A minibinder against the glucose-specific EIIA component

The binder covered an exposed strand edge on the bacterial PTS system glucose-specific EIIA component, along with an adjoining patch of aliphatic side chains and a loop bearing an aspartate. Its first strand paired with that edge, and side chains from its first and fourth strands reached the patch and the loop. Every structure and every effect on binding described here came from computation rather than experiment.

Target sequence: MSETLILKAPVSGVVYPLERVPDPVFAQKLVGDGLSVDPTDSCLRAPCAGEVIHVHPASHALTLRTAEGVEVLMHIGIDTVSMKGAGFTPRVKAGDRVETGAPLIDFDLDAVATQAKSLLTQIIITSL

Starting binder: MLIKIIIAAFDDAESDEWPETEEEAEELAEEMEEEGGEPVEEYEEDGYRVRVIESTSNGINRLLRIYERLQ

Structure prediction before any mutation:
Amino acid sequence: MSETLILKAPVSGVVYPLERVPDPVFAQKLVGDGLSVDPTDSCLRAPCAGEVIHVHPASHALTLRTAEGVEVLMHIGIDTVSMKGAGFTPRVKAGDRVETGAPLIDFDLDAVATQAKSLLTQIIITSL
Amino acid sequence: MLIKIIIAAFDDAESDEWPETEEEAEELAEEMEEEGGEPVEEYEEDGYRVRVIESTSNGINRLLRIYERLQ
């Protein structure tokens, strides 16, 4: 029986510990533990199979729930809620079931890099 | 009962080295530990041991962040 859950980082790039994220909510692990990535691609993809339980109205963040009951938050960039959805195109909605690697959110990497506080993109286990 | 969560991060999204199963992930972790020696980061918090293992293979950087439930 599987006793291990595998989460694939939802973007490619250089990995940073959460403590380096320029937002204390993430850096102090107030929402959970995980890592951040400085992305080199522009599509957030599913880290595992699961159900989409929430897509933020500004389309920069999404939560999955796995069959094991683990909830995984993915958050693109820092202060990206302030872009109010500009530069983000969700590919899924709450209630959708996805498999590992499924596209979740397309984002305009250049727009985020220019307008947001940071491109650092988080994958966080909120139920740890 | 789930006792381990592994976040796997590669710098090439199309790499065919992604582990698909628990066994593959465990084999990859062992391989990376042999290549790199000590974990980049290791600590215990709130009932979990956390280990971060990193290596480079053929120009591809690979990192595993491993959460293991303490007994």

All mutations were in the binder. Each variant was made from, and compared with, the reference, meaning the best design up to that point.

1. Given W18->Y + V40->L, the model expected improved binding. The binder's loop residue W18 had rested against target K8, and tyrosine kept that contact, a ring being a suitable partner for the methylene chain of lysine. Position 40, in the second strand, made no lasting contact in either form. Elsewhere, binder E41 no longer sat near the like charge of target E19, while binder Y43 lost a hydrogen bond to target D33. Reduced repulsion may have helped, but neither mutation could be credited alone. Both were carried into the new reference.

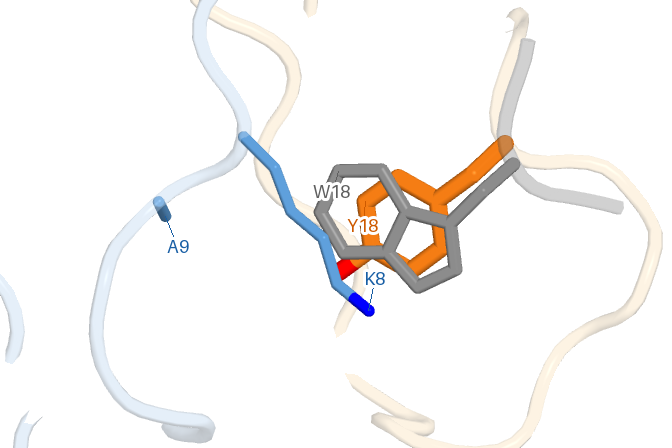
W18->Y is shown beside target K8 and A9, with the old side chain gray, the new one orange and target residues blue. Here and below, any dashes link polar atoms that lie close in one sampled model; the text counts only contacts that most of the models share.

2. Predicted binding after A9->V + Y67->F was far weaker. Valine in the first strand reached target A9, V15 and L35, where alanine had only grazed the surface. In the fourth strand, phenylalanine kept the ring contacts with target D33, I125 and L128, but lacked the hydroxyl that had bonded to target D33 and the backbone of G34. Those bonds plausibly mattered more than the added packing, although valine could also have contributed to the loss.

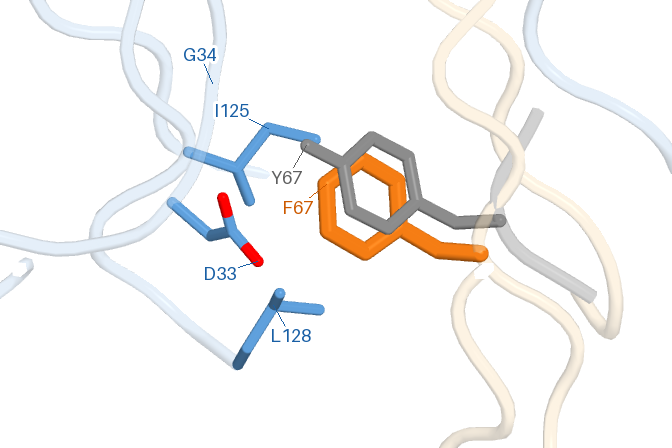
Y67->F is shown with target D33, G34, I125 and L128.

3. Computed against the reference, I5->Y + R65->L was strongly negative for binding. Binder I5, in the first strand, had nestled among target L5, L7, V70 and I125; the larger tyrosine exchanged target L7 for L128. Leucine in the fourth strand still touched target L35, but gave up arginine's salt bridge to target D33 and hydrogen bond to the G34 backbone. A poorer aliphatic fit, the missing polar anchor, or both could have been responsible.

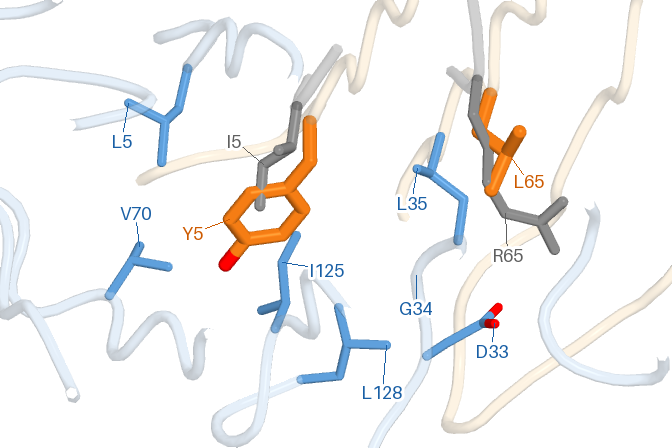
I5->Y + R65->L is shown with target L5, D33, G34, L35, V70, I125 and L128.

4. When the binder took on I7->F + A8->D, its predicted engagement with the target was severely impaired. In the first strand, I7 had lain against target L7 and L35, and A8 had made backbone hydrogen bonds with target L7 and A9. Phenylalanine merely brushed target A9, and aspartate held no stable contact. The added bulk, the charge, or both apparently disrupted this end of the strand pairing.

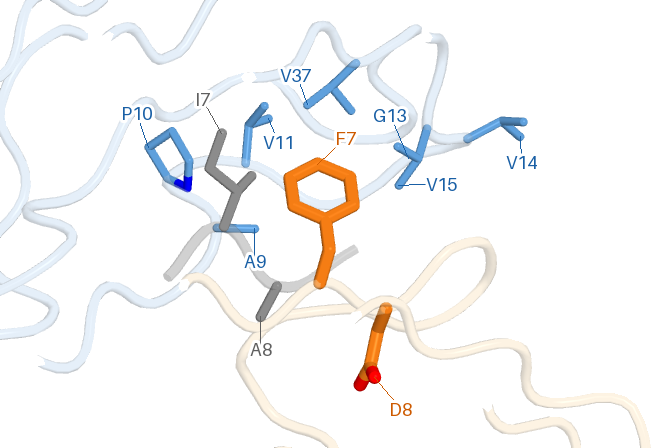
I7->F + A8->D is shown near target A9, P10, V11, V15 and V37, with the old binder laid onto the new pose.

5. With E22->H + Y43->E, binding was expected to diminish. Histidine in the binder's first helix kept the hydrogen bond to target T4 and removed a like-charge approach to target E3, but no longer packed against the threonine. In the second strand, glutamate lost the hydrogen bond that Y43 had made to target K29. An opposite charge thus did not guarantee a salt bridge, and either lost contact might have accounted for the decline.

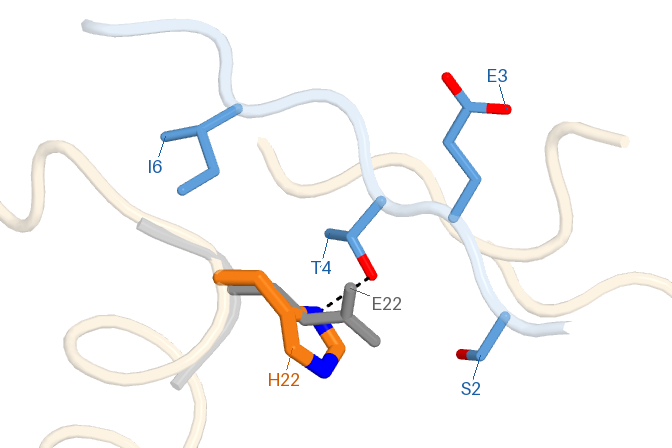
E22->H is shown with target S2, E3, T4 and I6.

6. Modelled binding after L2->T + A25->S was about the same, and the reference was kept. In the binder's terminal loop, threonine lost the contacts of L2 with target E3, T4, L5 and E68, and binder I3 lost its backbone bond to target E3. Helix position 25 stayed at the fringe of the interface. The terminus may have contributed little, or gains elsewhere, including a restored bond from binder Y43 to target D33, may have compensated.

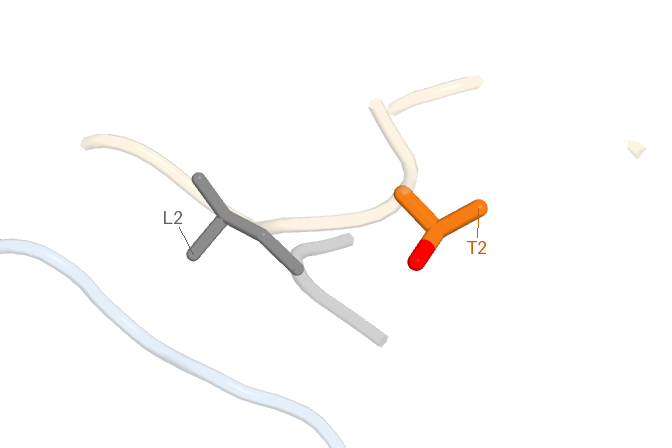
L2->T is shown with the old binder laid onto the new pose and no target residue near enough to draw.

7. Relative to the reference, the computed effect of I5->V + Y18->L was negative. Valine, one carbon shorter than isoleucine, still met target L5 and L7 but fell short of V70 and I125. Leucine in the binder's loop retained contact with target K8 and added target A9. An underfilled hydrophobic patch was a reasonable explanation, though removal of the ring at position 18 could also have counted.

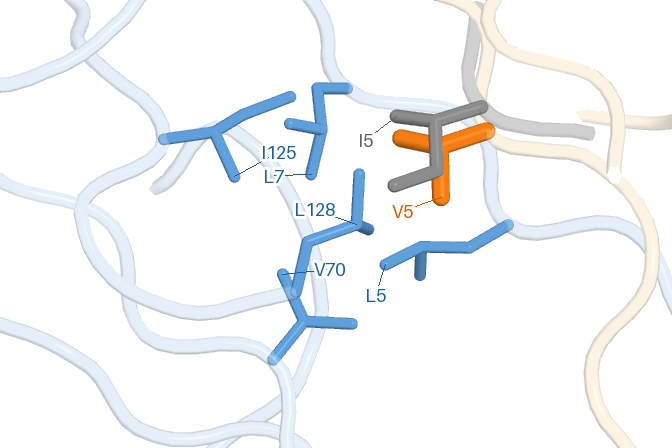
I5->V is shown with target L5, L7, V70, I125 and L128.

8. Once the binder carried M1->T + P19->L, its engagement was predicted to be greatly impaired. Both loop positions only skimmed the target before and after, the first near target E3 and the second near target I6. Indirectly, binder Y18 lost its packing with target K8, and binder R65 with target L35. The direct contacts did not explain so large an effect; proline, which restricts the backbone, may have held its loop in a useful shape.

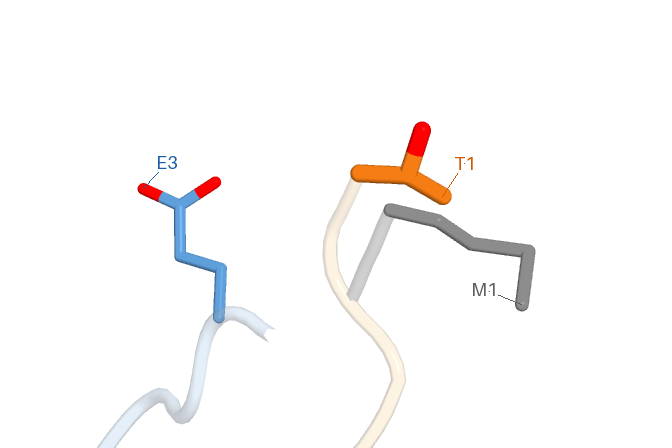
M1->T is shown beside target E3.

9. Given I6->L + R65->D, the model expected much poorer binding. The variant could not be placed reliably on the target, so its contacts were unknown. In the reference, binder I6 had touched target T4 and paired through its backbone with target L5 and L7, while binder R65 had bridged to target D33. Aspartate would have turned that attraction into repulsion, a likely cause that could not be separated from the strand mutation.

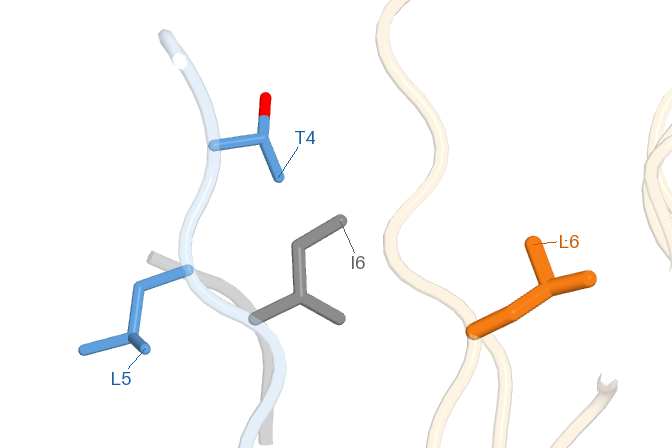
I6->L is shown with target T4 and L5, the variant laid onto the earlier design's pose.

10. Binding after I5->V + L63->P was computed to be far weaker. Valine this time reached target L5, L7 and I125, but again missed V70. Proline in the fourth strand kept leucine's contact with target V15, while nearby binder R65 lost contact with target L35. These modest changes hardly accounted for the outcome. Proline lacks a backbone amide hydrogen, and may have disturbed the strand that presented binder R65 and Y67.

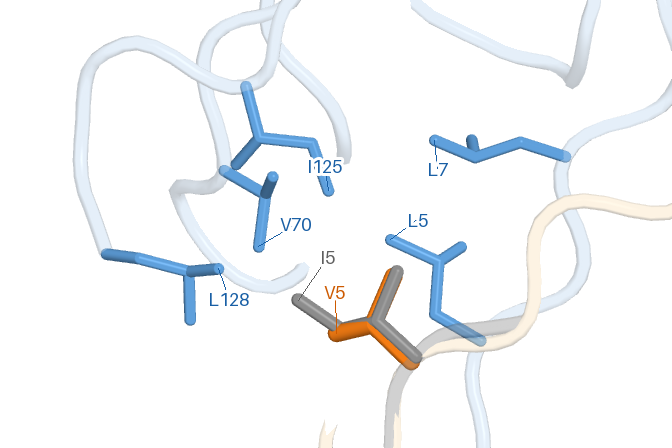
I5->V is shown among target L5, L7, V70, I125 and L128.

11. Computed against the reference, L2->V + A13->I was roughly neutral for binding, and was not carried forward. Valine at the terminus kept target E68 and gained V70, but left target E3, T4 and L5. Isoleucine in the loop after the first strand added target V11 to the existing S12 contact, and its backbone bonded to target K8. Either the gains offset the losses, or both positions were tolerant.

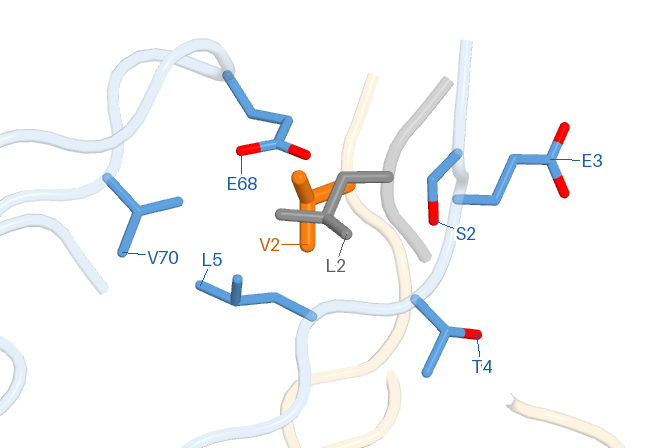
L2->V is shown with target S2, E3, T4, L5, E68 and V70.

12. When the binder took on Y18->Q + P19->Y, its modelled engagement fell sharply. Glutamine made only glancing contact with target K8, against which the tyrosine ring had rested. The new ring at position 19 scarcely reached target I6 and K8, and so offered no substitute. As in variant 8, replacement of P19 coincided with lost packing at position 18, suggesting that the shape of this loop mattered.

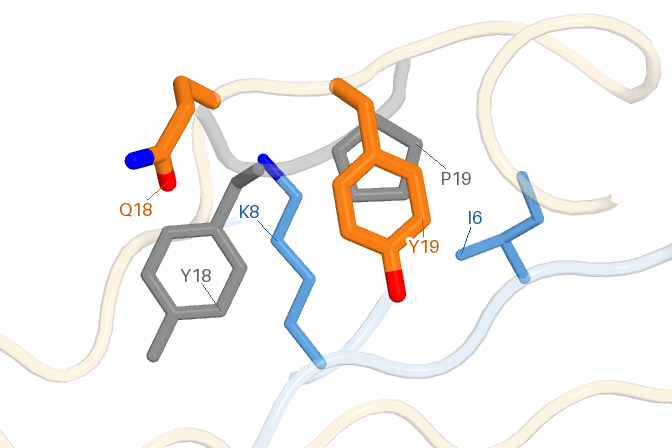
Y18->Q + P19->Y is shown with target I6 and K8.

13. With I7->R + E22->K, binding was expected to be greatly diminished, and no dependable arrangement of the complex emerged. Arginine would have brought a charge to where binder I7 met target L7 and L35, hydrocarbon side chains unable to repay the cost of stripping away its water. Lysine replaced the helix glutamate that had bonded to target T4. The buried charge seemed the likelier problem, but was not tested alone.

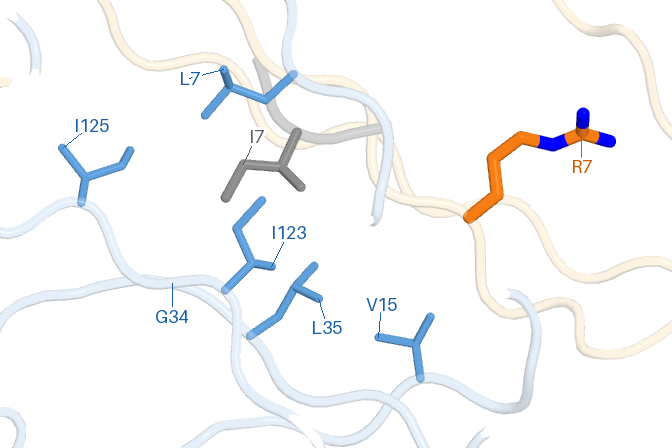
I7->R is shown with target L7, V15, G34, L35, I123 and I125, the variant laid onto the earlier design's pose.

14. Predicted binding after K4->R + I6->V was stronger. Both first-strand positions kept their backbone hydrogen bonds, position 4 with target E3 and L5, and position 6 with target L5 and L7. Arginine packed against target T4 as lysine had, and added a hydrogen bond to it. Valine gave up isoleucine's contact with that threonine but retained the beta branching that suits a strand. The extra bond may have reinforced the pairing, although the two effects were not separated. Both mutations joined the reference.

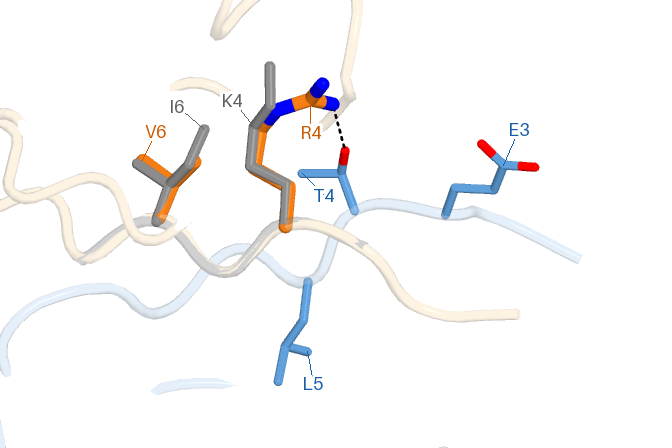
K4->R + I6->V is shown with target E3, T4 and L5.

15. Against this new reference, the computed effect of I5->L + E20->N was negative. Leucine kept target L7, V70 and I125 but lost target L5. Binder Y67 also lost contact with target I125, which binder I7 now reached. Loop position 20 only brushed target I6 in either form. Since leucine and isoleucine have the same size, the result suggested that the placement of the branch mattered at position 5.

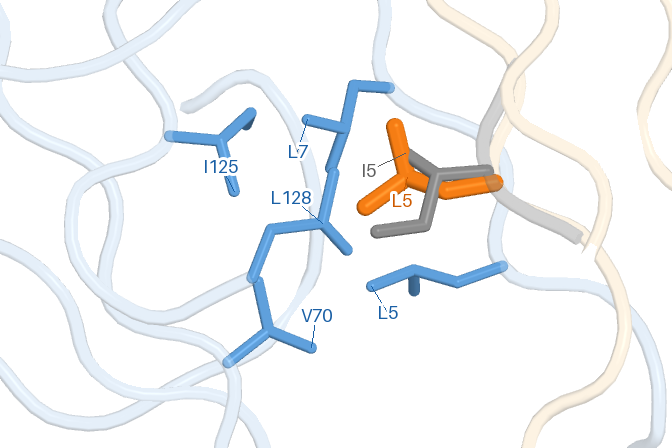
I5->L is shown with target L5, L7, V70, I125 and L128.

16. Once the binder carried I5->L + E22->A, its engagement was predicted to be impaired. Leucine again missed target L5, and binder Y67 again parted from target I125. Alanine in the helix still touched target T4 but could not make glutamate's hydrogen bond. The recurrence of the same packing changes strengthened the case for isoleucine at position 5, while the cost of the missing bond remained uncertain.

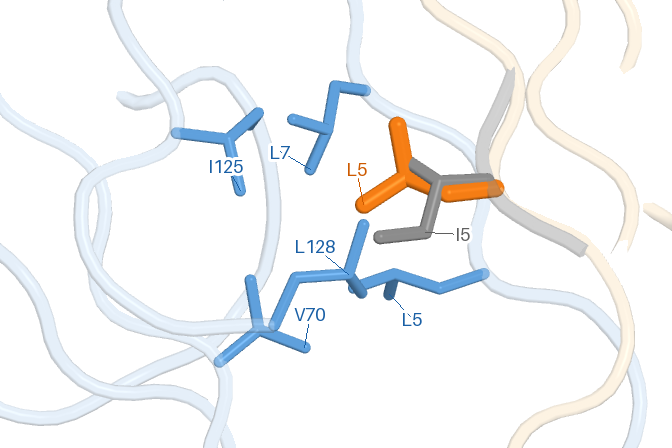
I5->L is shown among target L5, L7, V70, I125 and L128.

17. Given D11->A + L63->I, the model expected diminished binding. Binder loop residue D11 had hardly met the target, whereas alanine formed a backbone hydrogen bond with target G13. Isoleucine in the fourth strand kept the contact with target V15. Binder I7 and A9 gained packing, but binder A13 lost its backbone bond to target K8, and binder R65 and L2 lost packing with target L35 and E3, respectively. These mixed changes gave no clear explanation.

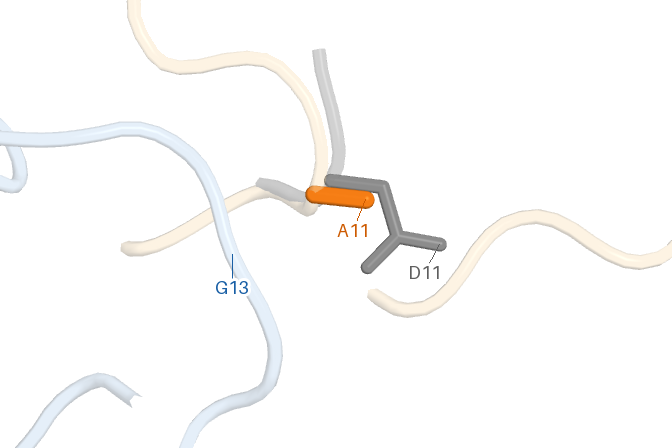
D11->A is shown beside target G13.

The best design overall was variant 14, which carried K4->R + I6->V + W18->Y + V40->L. It was predicted to bind better than the starting design, and its interface was modelled with confidence.

Final binder: MLIRIVIAAFDDAESDEYPETEEEAEELAEEMEEEGGEPLEEYEEDGYRVRVIESTSNGINRLLRIYERLQ

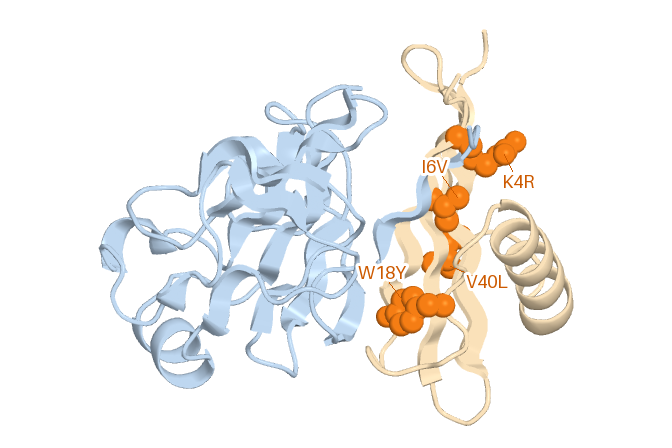
The whole final complex is shown with the target pale blue, the binder pale orange and the side chains that differ from the start as orange spheres.

The predictions favored a binder whose residues 3, 4, 6 and 8 paired through their backbones with target E3, L5, L7 and A9. The preferred strand had arginine at position 4, bonded to target T4, together with valine at 6 and alanine at 8. Isoleucines at binder positions 5 and 7 covered the aliphatic patch. Every variant with a shorter, differently branched or aromatic residue at 5, or an aromatic or charged one at 7, fared worse, though always alongside a second mutation.

They also favored a polar anchor from binder R65 and Y67 to target D33 and G34, with the positive charge and the hydroxyl both intact. Support came from binder L63 on target V15, binder E22 on target T4, binder Y43 near target K29, and a tyrosine at binder position 18, followed by proline, against target K8. Binder positions 2, 13 and 25 appeared more permissive. The changes to avoid, by these predictions, were a charge in the hydrophobic patch, an acid facing target D33, a proline in the fourth strand, and replacement of the proline in the supporting loop.